# Substitutions in a nanobody against a DUF2249 domain-containing protein

Target, a DUF2249 domain-containing protein from Gammaproteobacteria: MELVKIDRVRESLINQHTTPAREYQWQSLSKATISRATPTLFDELSIIFDTPDGPVYVTEMDPGFVPLIEALALDKQLPENWYVQVEAGRIFRLSLSNSS

Starting nanobody, numbered sequentially along its chain: EVQLVESGGGVVQPGGSLRLSCAASGFTISKAIMYWYRQAAGIERELIARINMFGRTQYVDSVKGRFTISRDNSENTMYLQMNSLRAEDTGLYYCAAARYDDETGENYDYWGQGTLVTVSS

In silico complex, binder last:
């Protein structure tokens, strides 16, 4: 069902699409993009992280989508109606540097 | 203990309608991604519909326009309204859930036992 995992205790994002799984500390991630874009055939929203291994997508169909937004305080950088705006095609480019 | 219990399966004529229910316990469905799968004889179990925490719904093409997934958070229950049923819709229908647990940091997948839908003339 879902292959990207969030570890709030270790403050890391774990991409389980790779073998072995790759773990990224939140403080090592610099940018996140929220947009109506996905690697799937569905029409859905994603958070996209730039990593040394390429983009990692967390789609709105990942159970960790909302927990990740909260854990990274991305909601603090977004207007209250950000979900509706992204549905309408808005792209939010967010910084994660040193904010953890 | 987490449980998903499907109900509402039965025998129906082509063109008929049926509503399946998935009663959840042990977790809150509004904090999970909820799914309907089906499995016909001799075929791998297939995803047919899902609904996320924002209420976004997605369907495979074969059921789009005929099936509607919904949920009632106050009843902790998910539904599948199936209209314009065809013989090809015959199979075992499973509800499933995926949730993230903040305390353990783990994703958990849960499955129901399935409810049988038979579409025959």
């Amino acid at each position: 069902m879902e292959l990207v995992k969030i570890d709030r205790v270790r403050e890391s994002l774990i991409n389980q699409h790779t073998t072995p799984a790759r773990e990224y500390q939140w403080q090592s991630l610099s940018k996140a993009t929220i947009s109506r874009a996905t690697p799937t055939l569905f029409d859905e929203l994603s958070i996209i992280f730039d990593t040394p291994d390429g983009p990692v997508y967390v789609t709105e169909m990942d159970p960790g989508f909302v927990p990740l937004i909260e854990a990274l305080a991305l909601d603090k950088q977004l207007p209250e109606n950000w979900y509706v705006q992204v549905e309408a095609g808005r792209i939010f480019r967010l910084s994660l540097s040193n904010s953890s | 203990e987490v449980q998903l219990v499907e109900s509402g399966g039965g025998v129906v004529q082509p063109g008929g309608s049926l509503r399946l229910s998935c009663a959840a316990s042990g977790f809150t469905i509004s904090k999970a991604i909820m799914y309907w799968y089906r499995q016909a004889a001799g075929i791998e179990r297939e995803l047919i519909a899902r609904i996320n925490m924002f209420g976004r719904t997605q369907y495979v093409d074969s059921v789009k326009g005929r099936f509607t997934i919904s949920r009632d958070n106050s009843e902790n229950t998910m539904y599948l309204q199936m209209n314009s049923l065809r013989a090809e819709d015959t199979g075992l229908y499973y509800c499933a859930a995926a949730r993230y647990d903040d305390e353990t940091g783990e994703n958990y997948d849960y499955w129901g036992q399935g409810t049988l839908v038979t579409v025959s003339s």

All structures and outcomes were computed, and none was confirmed by experiment.

(1) The first mutant carried Asn107→Asp in CDR3, where the asparagine had lain against the target's Glu2 and hydrogen-bonded to it. The prediction was essentially unchanged, and the starting design was retained. The aspartate only grazed target Pro63, which suggested that the bond to Glu2 had contributed little.

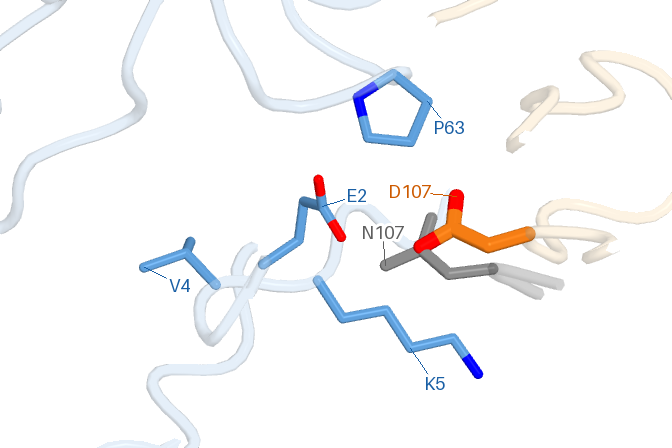
Asn107→Asp, with the old side chain in gray, the new one in orange and target Glu2, Lys5 and Pro63 in blue. Throughout, dashed lines are the polar contacts of just the one model drawn; the text counts only contacts that most of the models share.

(2) Phe54→Trp altered a CDR2 residue nestled among the target's Phe65, Val66, Trp82 and Tyr83. This mutant was expected to be a weaker binder and was dropped. It could not be placed reliably on the target, perhaps because the larger indole ring did not fit this hydrophobic pocket.

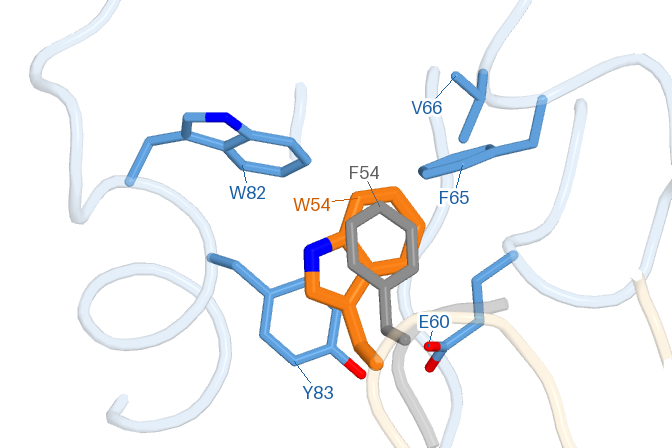
Phe54→Trp with target Phe65, Val66, Trp82 and Tyr83.

(3) Asp109→Asn removed the charge from a CDR3 residue that touched the target's Met1. It came out level with the starting design in the prediction and was not kept. The asparagine made no lasting contact, so touching the tip of the target chain from here was probably worth little.

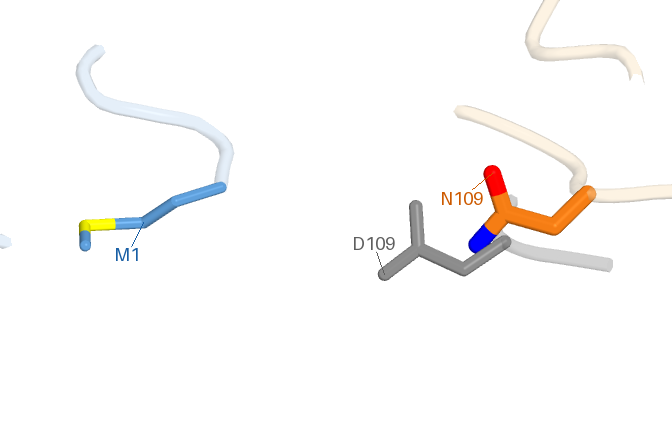
Asp109→Asn with target Met1.

(4) Gly105→Ala added a methyl group in CDR3, where glycine had brushed the target's Lys5 and Ile6. Predicted binding hardly moved, and glycine stayed. The alanine rested against target Asp7, but a methyl group presumably gained little beside a charged residue.

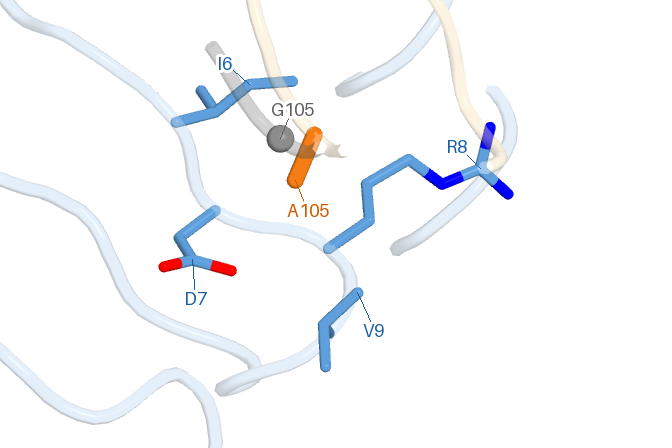
Gly105→Ala with target Ile6, Asp7 and Arg8.

(5) Ile33→Met/Met53→Pro/Thr57→Ala/Asn107→Asp changed all three loops. Ile33 in CDR1 had touched target Met61, Asp62 and Pro63. In CDR2, Met53 had touched target Pro63 and Val66, while Thr57 had no regular partner. Asn107 had bonded to target Glu2. The mutant came out ahead in the prediction and became the best design so far. Met33 lay against target Met61 and Pro63, Pro53 kept the Val66 contact, and Ala57 remained unengaged. Asp107 took over from binder Glu106 in a salt bridge with target Lys5. Elsewhere in the binder, Lys31 gained a salt bridge to target Glu70, and Tyr100 left target Pro63. A flexible methionine and the new charge pairs may have helped, but no single substitution could be credited, and Asn107→Asp alone had been neutral.

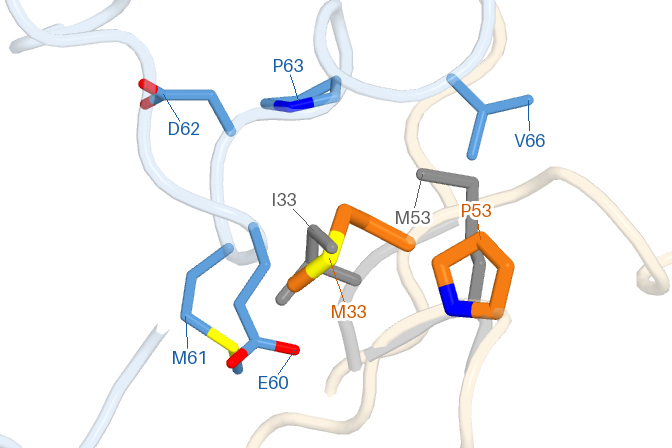
Ile33→Met/Met53→Pro with target Met61, Asp62, Pro63 and Val66.

(6) Glu103→Asp shortened a CDR3 side chain that only just reached the target's Arg8. The mutant was expected to bind about as well as the best design so far and was set aside. The aspartate found no consistent partner, and so marginal a contact was apparently not missed.

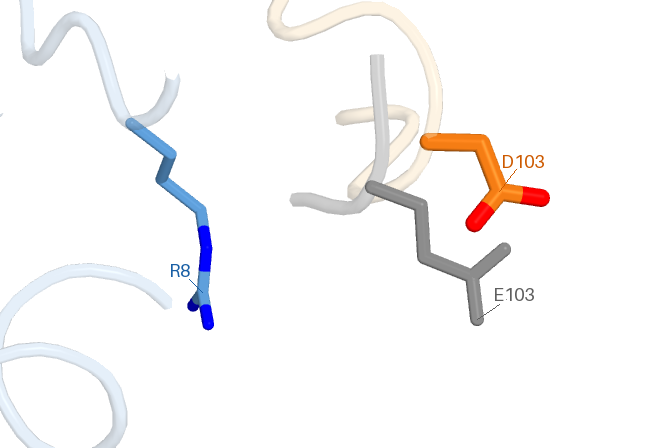
Glu103→Asp with target Arg8.

(7) Asn52→Asp replaced a CDR2 amide that touched target Met61 and hydrogen-bonded to both the backbone and side chain of target Glu60. It came out far behind in the prediction and was discarded. No dependable complex was modelled. An aspartate side chain cannot donate hydrogen bonds as asparagine does, and its charge probably repelled Glu60.

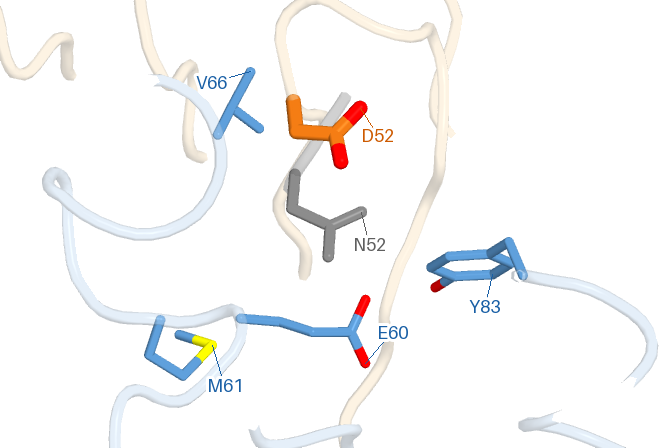
Asn52→Asp with target Glu60 and Met61.

(8) Tyr100→Trp enlarged a CDR3 residue that lay against the target's Ile6 and Pro67 and hydrogen-bonded to the Ile6 backbone. The prediction showed no real difference, so tyrosine remained. Tryptophan kept both nonpolar contacts and reached target Arg8, which may have offset the missing hydrogen bond.

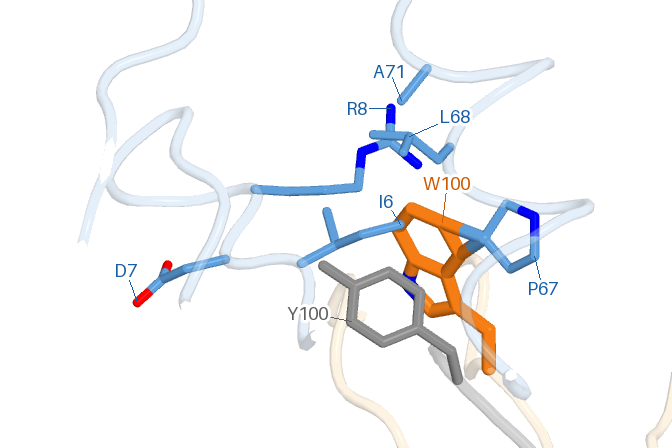
Tyr100→Trp with target Ile6, Arg8 and Pro67.

(9) The next mutant combined Lys31→Pro/Arg50→Gln/Ile51→Tyr/Tyr100→Leu. Lys31 in CDR1 had touched target Val66 and paired with target Glu70. In CDR2, Arg50 had leaned on target Met61, while Ile51 made no regular contact. Tyr100 had engaged target Ile6 and Pro67. The combination was expected to be a much weaker binder and was rejected. Its position on the target was uncertain, and the cause could not be assigned. Proline may have distorted CDR1 besides removing a salt bridge, or a bulky tyrosine may have disturbed the base of CDR2.

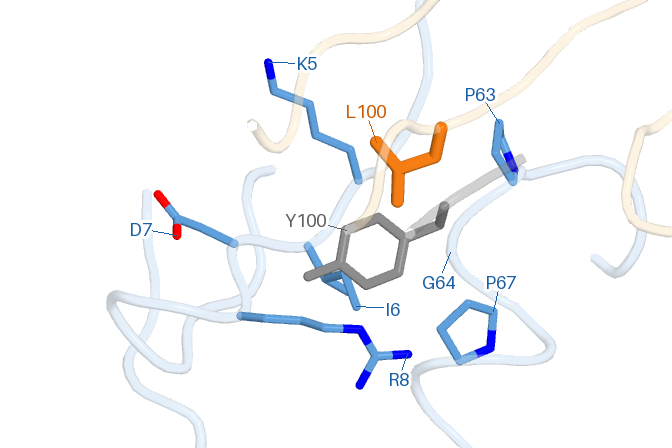
Tyr100→Leu with target Ile6, Pro63 and Pro67.

(10) Met33→Phe put an aromatic ring in CDR1, where methionine had rested on the target's Met61 and Pro63. In the prediction it fell far behind the best design so far, and methionine stayed. No reliable binding arrangement emerged to explain why. Possibly a rigid, wholly nonpolar ring could neither adapt to this target loop nor satisfy its polar backbone.

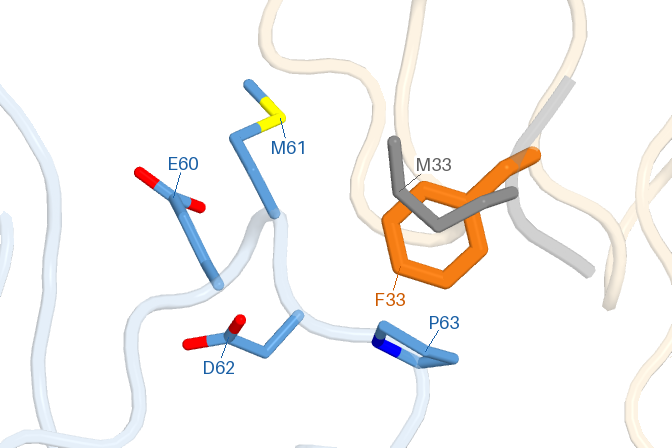
Met33→Phe with target Glu60, Met61, Asp62 and Pro63.

(11) Met33→Tyr replaced the same methionine, the partner of target Met61 and Pro63, with a ring bearing a hydroxyl. This mutant drew level in the prediction and was not adopted. Tyrosine covered target Met61, Asp62 and Pro63 and hydrogen-bonded to the backbone of Glu60 and Asp62. Binder Tyr35 and Tyr37 reached target Met1, and binder Asp102 pressed against target Arg8, but Lys31 lost its bridge to target Glu70 and Pro53 left target Val66. The contrast with phenylalanine suggested that a ring was tolerated here when it could bond to the target backbone.

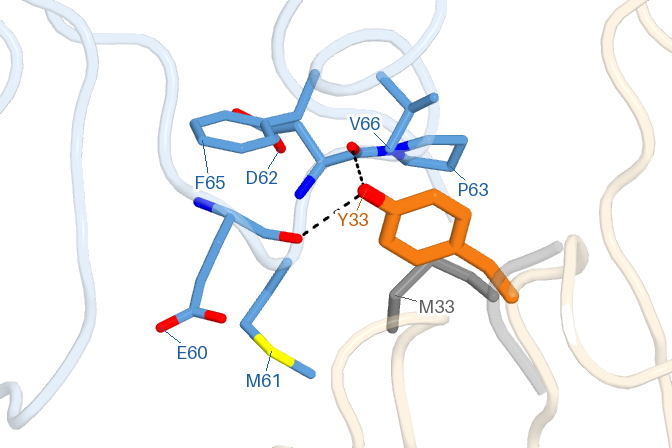
Met33→Tyr with target Glu60, Met61, Asp62 and Pro63.

(12) Arg56→Glu reversed a charge in CDR2. The arginine had formed salt bridges with the target's Glu60 and Glu87, bonded to its Asp43 backbone and touched its Glu44 and Met61. Much weaker binding was predicted, and the mutant was dropped. It could not be positioned with confidence, most likely because the new carboxylate was repelled by this cluster of acidic residues.

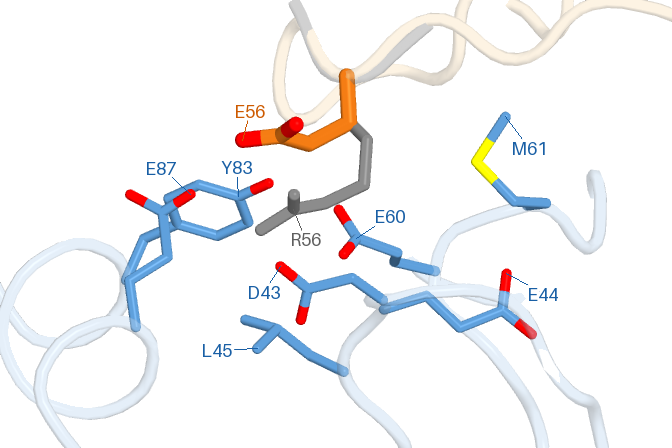
Arg56→Glu, superimposed on the earlier design's pose, with target Asp43, Glu44, Glu60 and Glu87.

(13) Tyr100→Leu was now made alone, replacing the ring that touched target Ile6 and Pro67 and bonded to the Ile6 backbone. Expected binding was about the same, and tyrosine was kept. Like tryptophan, leucine contacted target Ile6, Arg8 and Pro67 without the hydrogen bond, so hydrophobic bulk seemed sufficient. The large loss in mutant 9 therefore probably involved its other substitutions.

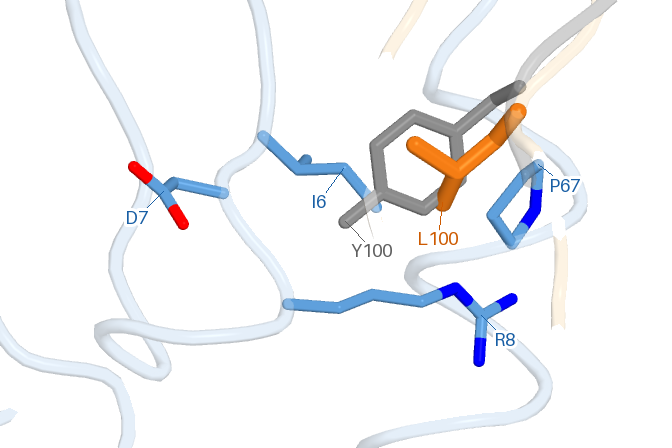
Tyr100→Leu with target Ile6, Arg8 and Pro67.

(14) Arg56→Ser put a small neutral residue in place of the CDR2 arginine that bridged to target Glu60 and Glu87 and touched target Asp43, Glu44 and Met61. The mutant was expected to be a stronger binder and became the best design so far. Serine merely skimmed target Glu60, Met61 and Tyr83, while in CDR3, Asp102 gained contact with target Ala71 and Asp107 with target Glu2. The local contacts did not explain the gain. Immobilizing arginine and stripping away its water may have cost more than its salt bridges repaid, or the smaller residue may have let CDR3 settle closer. Mutant 12 thus seemed to have suffered from the added negative charge rather than the loss of arginine.

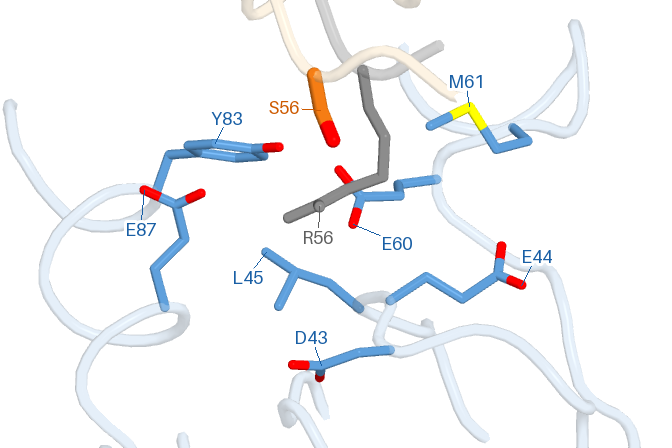
Arg56→Ser with target Glu60, Met61, Tyr83 and Glu87.

(15) Met33→Ser placed a short polar side chain where methionine had spanned the target's Met61 and Pro63. The prediction put it far behind, and it was not carried forward. No trustworthy complex was obtained, but serine was probably too small to cover these two nonpolar residues.

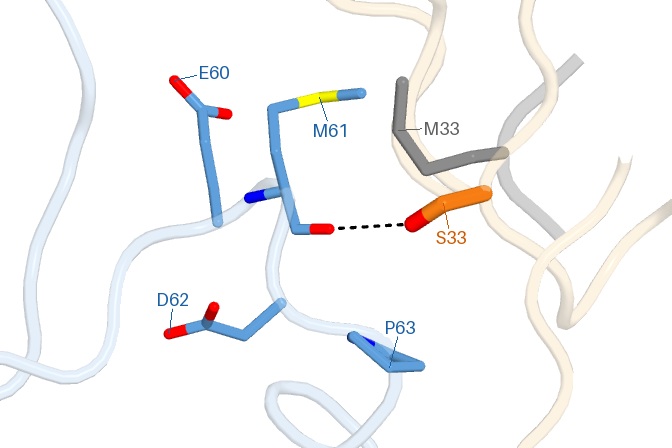
Met33→Ser with target Met61 and Pro63.

(16) Phe54→Asn substituted an amide for the CDR2 ring held among target Phe65, Val66, Trp82 and Tyr83. This was expected to be a far weaker binder, so phenylalanine stayed. The binding geometry was left unresolved; a small polar group presumably could not fill the hydrophobic pocket. Together with the tryptophan result, this implied that both size and nonpolar character mattered.

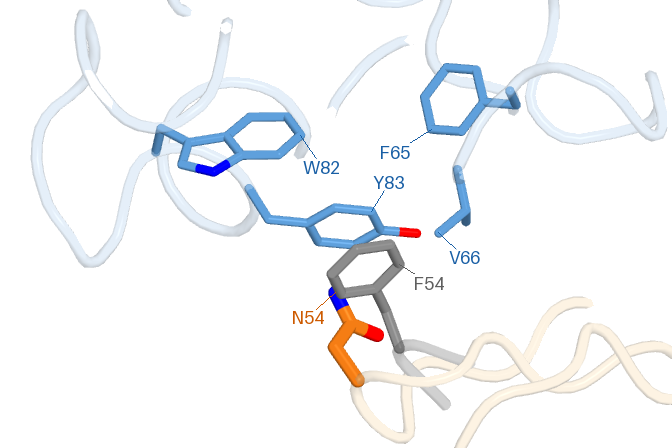
Phe54→Asn with target Phe65, Val66, Trp82 and Tyr83.

(17) Lys31→Arg/Asp102→Val/Gly105→Asn/Asp107→Pro altered CDR1 and CDR3. Lys31 had engaged target Val66 and Glu70. Asp102 had touched target Ile6 and Ala71 and paired with target Arg8, and the Gly105 backbone had bonded to target Lys5. Asp107 had formed a salt bridge with that lysine, touched target Met1 and Glu2, and bonded to the Glu2 backbone. The mutant came out behind in the prediction and was discarded. Arg31 preserved the bridge to Glu70, Val102 touched Arg8, and Asn105 bonded to the Ile6 backbone. Pro107 merely rested on Glu2, and binder Tyr100 lost contact with target Gly64. Losing both links to Lys5 was a plausible cause, although the four effects could not be separated.

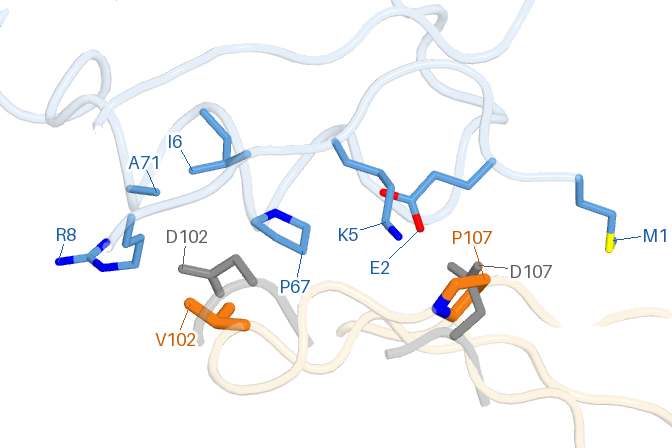
Asp102→Val/Asp107→Pro with target Glu2, Lys5, Ile6, Arg8 and Ala71.

(18) Met33→Ile restored the starting residue at the CDR1 position facing target Met61 and Pro63. It was expected to be a weaker binder than the best design so far, and methionine was retained. Isoleucine touched both residues and target Asp62 as well, but binder Asp102 lost its contact with target Ala71. The branched side chain may have seated the nanobody less favorably. This reversal suggested that Met33 had contributed to the gain in mutant 5.

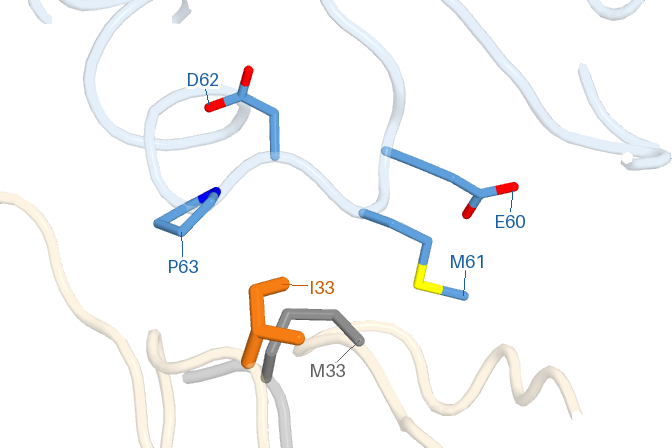
Met33→Ile with target Met61, Asp62 and Pro63.

(19) Asp102→Val was made alone, replacing the CDR3 aspartate that touched target Ile6 and Ala71 and formed a salt bridge with target Arg8. It came out ahead in the prediction and was kept. Valine sat against target Ile6, Pro67 and Ala71, while binder Glu103 took over the bridge to Arg8 and binder Tyr100 gave up its contact with Pro67. A nonpolar side chain probably suited this patch better, with its neighbor still supplying the charge pair. In mutant 17, the accompanying substitutions had apparently masked this benefit.

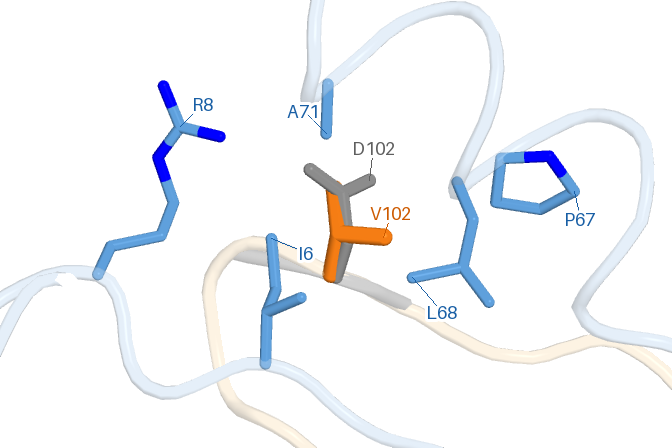
Asp102→Val with target Ile6, Arg8, Pro67 and Ala71.

The best design overall carried Ile33→Met/Met53→Pro/Arg56→Ser/Thr57→Ala/Asp102→Val/Asn107→Asp. It was expected to be a much stronger binder than the starting nanobody, and its interface was modelled with confidence.

Final sequence: EVQLVESGGGVVQPGGSLRLSCAASGFTISKAMMYWYRQAAGIERELIARINPFGSAQYVDSVKGRFTISRDNSENTMYLQMNSLRAEDTGLYYCAAARYDVETGEDYDYWGQGTLVTVSS

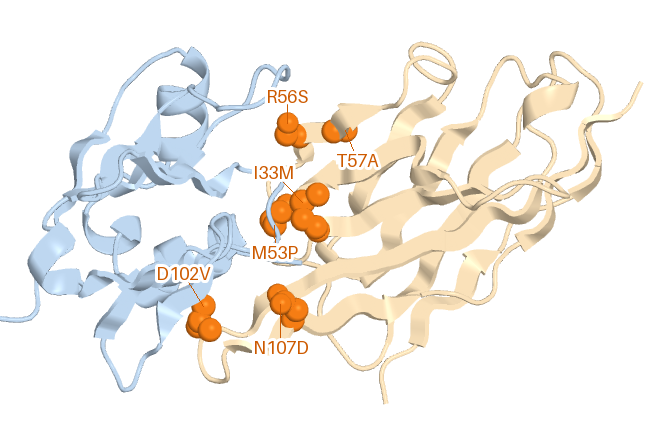
The final complex, with the target in pale blue, the binder in pale orange and the side chains that differ from the start as orange spheres.

Against this target, the predictions favored an interface built around three binder positions. Position 54 did best with phenylalanine in the pocket of target Phe65, Val66, Trp82 and Tyr83. Position 52 called for a neutral hydrogen-bond donor, asparagine, facing target Glu60. Position 33 suited a flexible methionine over target Met61 and Pro63, or a tyrosine bonded to the neighboring backbone.

In CDR3, the predictions favored a small hydrophobic residue at 102 against target Ile6, Pro67 and Ala71, and accepted tyrosine, tryptophan or leucine at 100. Around these contacts, the best design paired binder Lys31, Glu103 and Asp107 with target Glu70, Arg8 and Lys5, respectively, although the separate value of these pairs was not established. Salt bridges alone were a poor guide, since serine was preferred to a doubly bridged arginine at 56. The predictions argued against negative charge at 52 or 56, beside the target's acidic cluster; against a larger ring or a small polar residue at 54; and against serine, phenylalanine or, less severely, isoleucine at 33.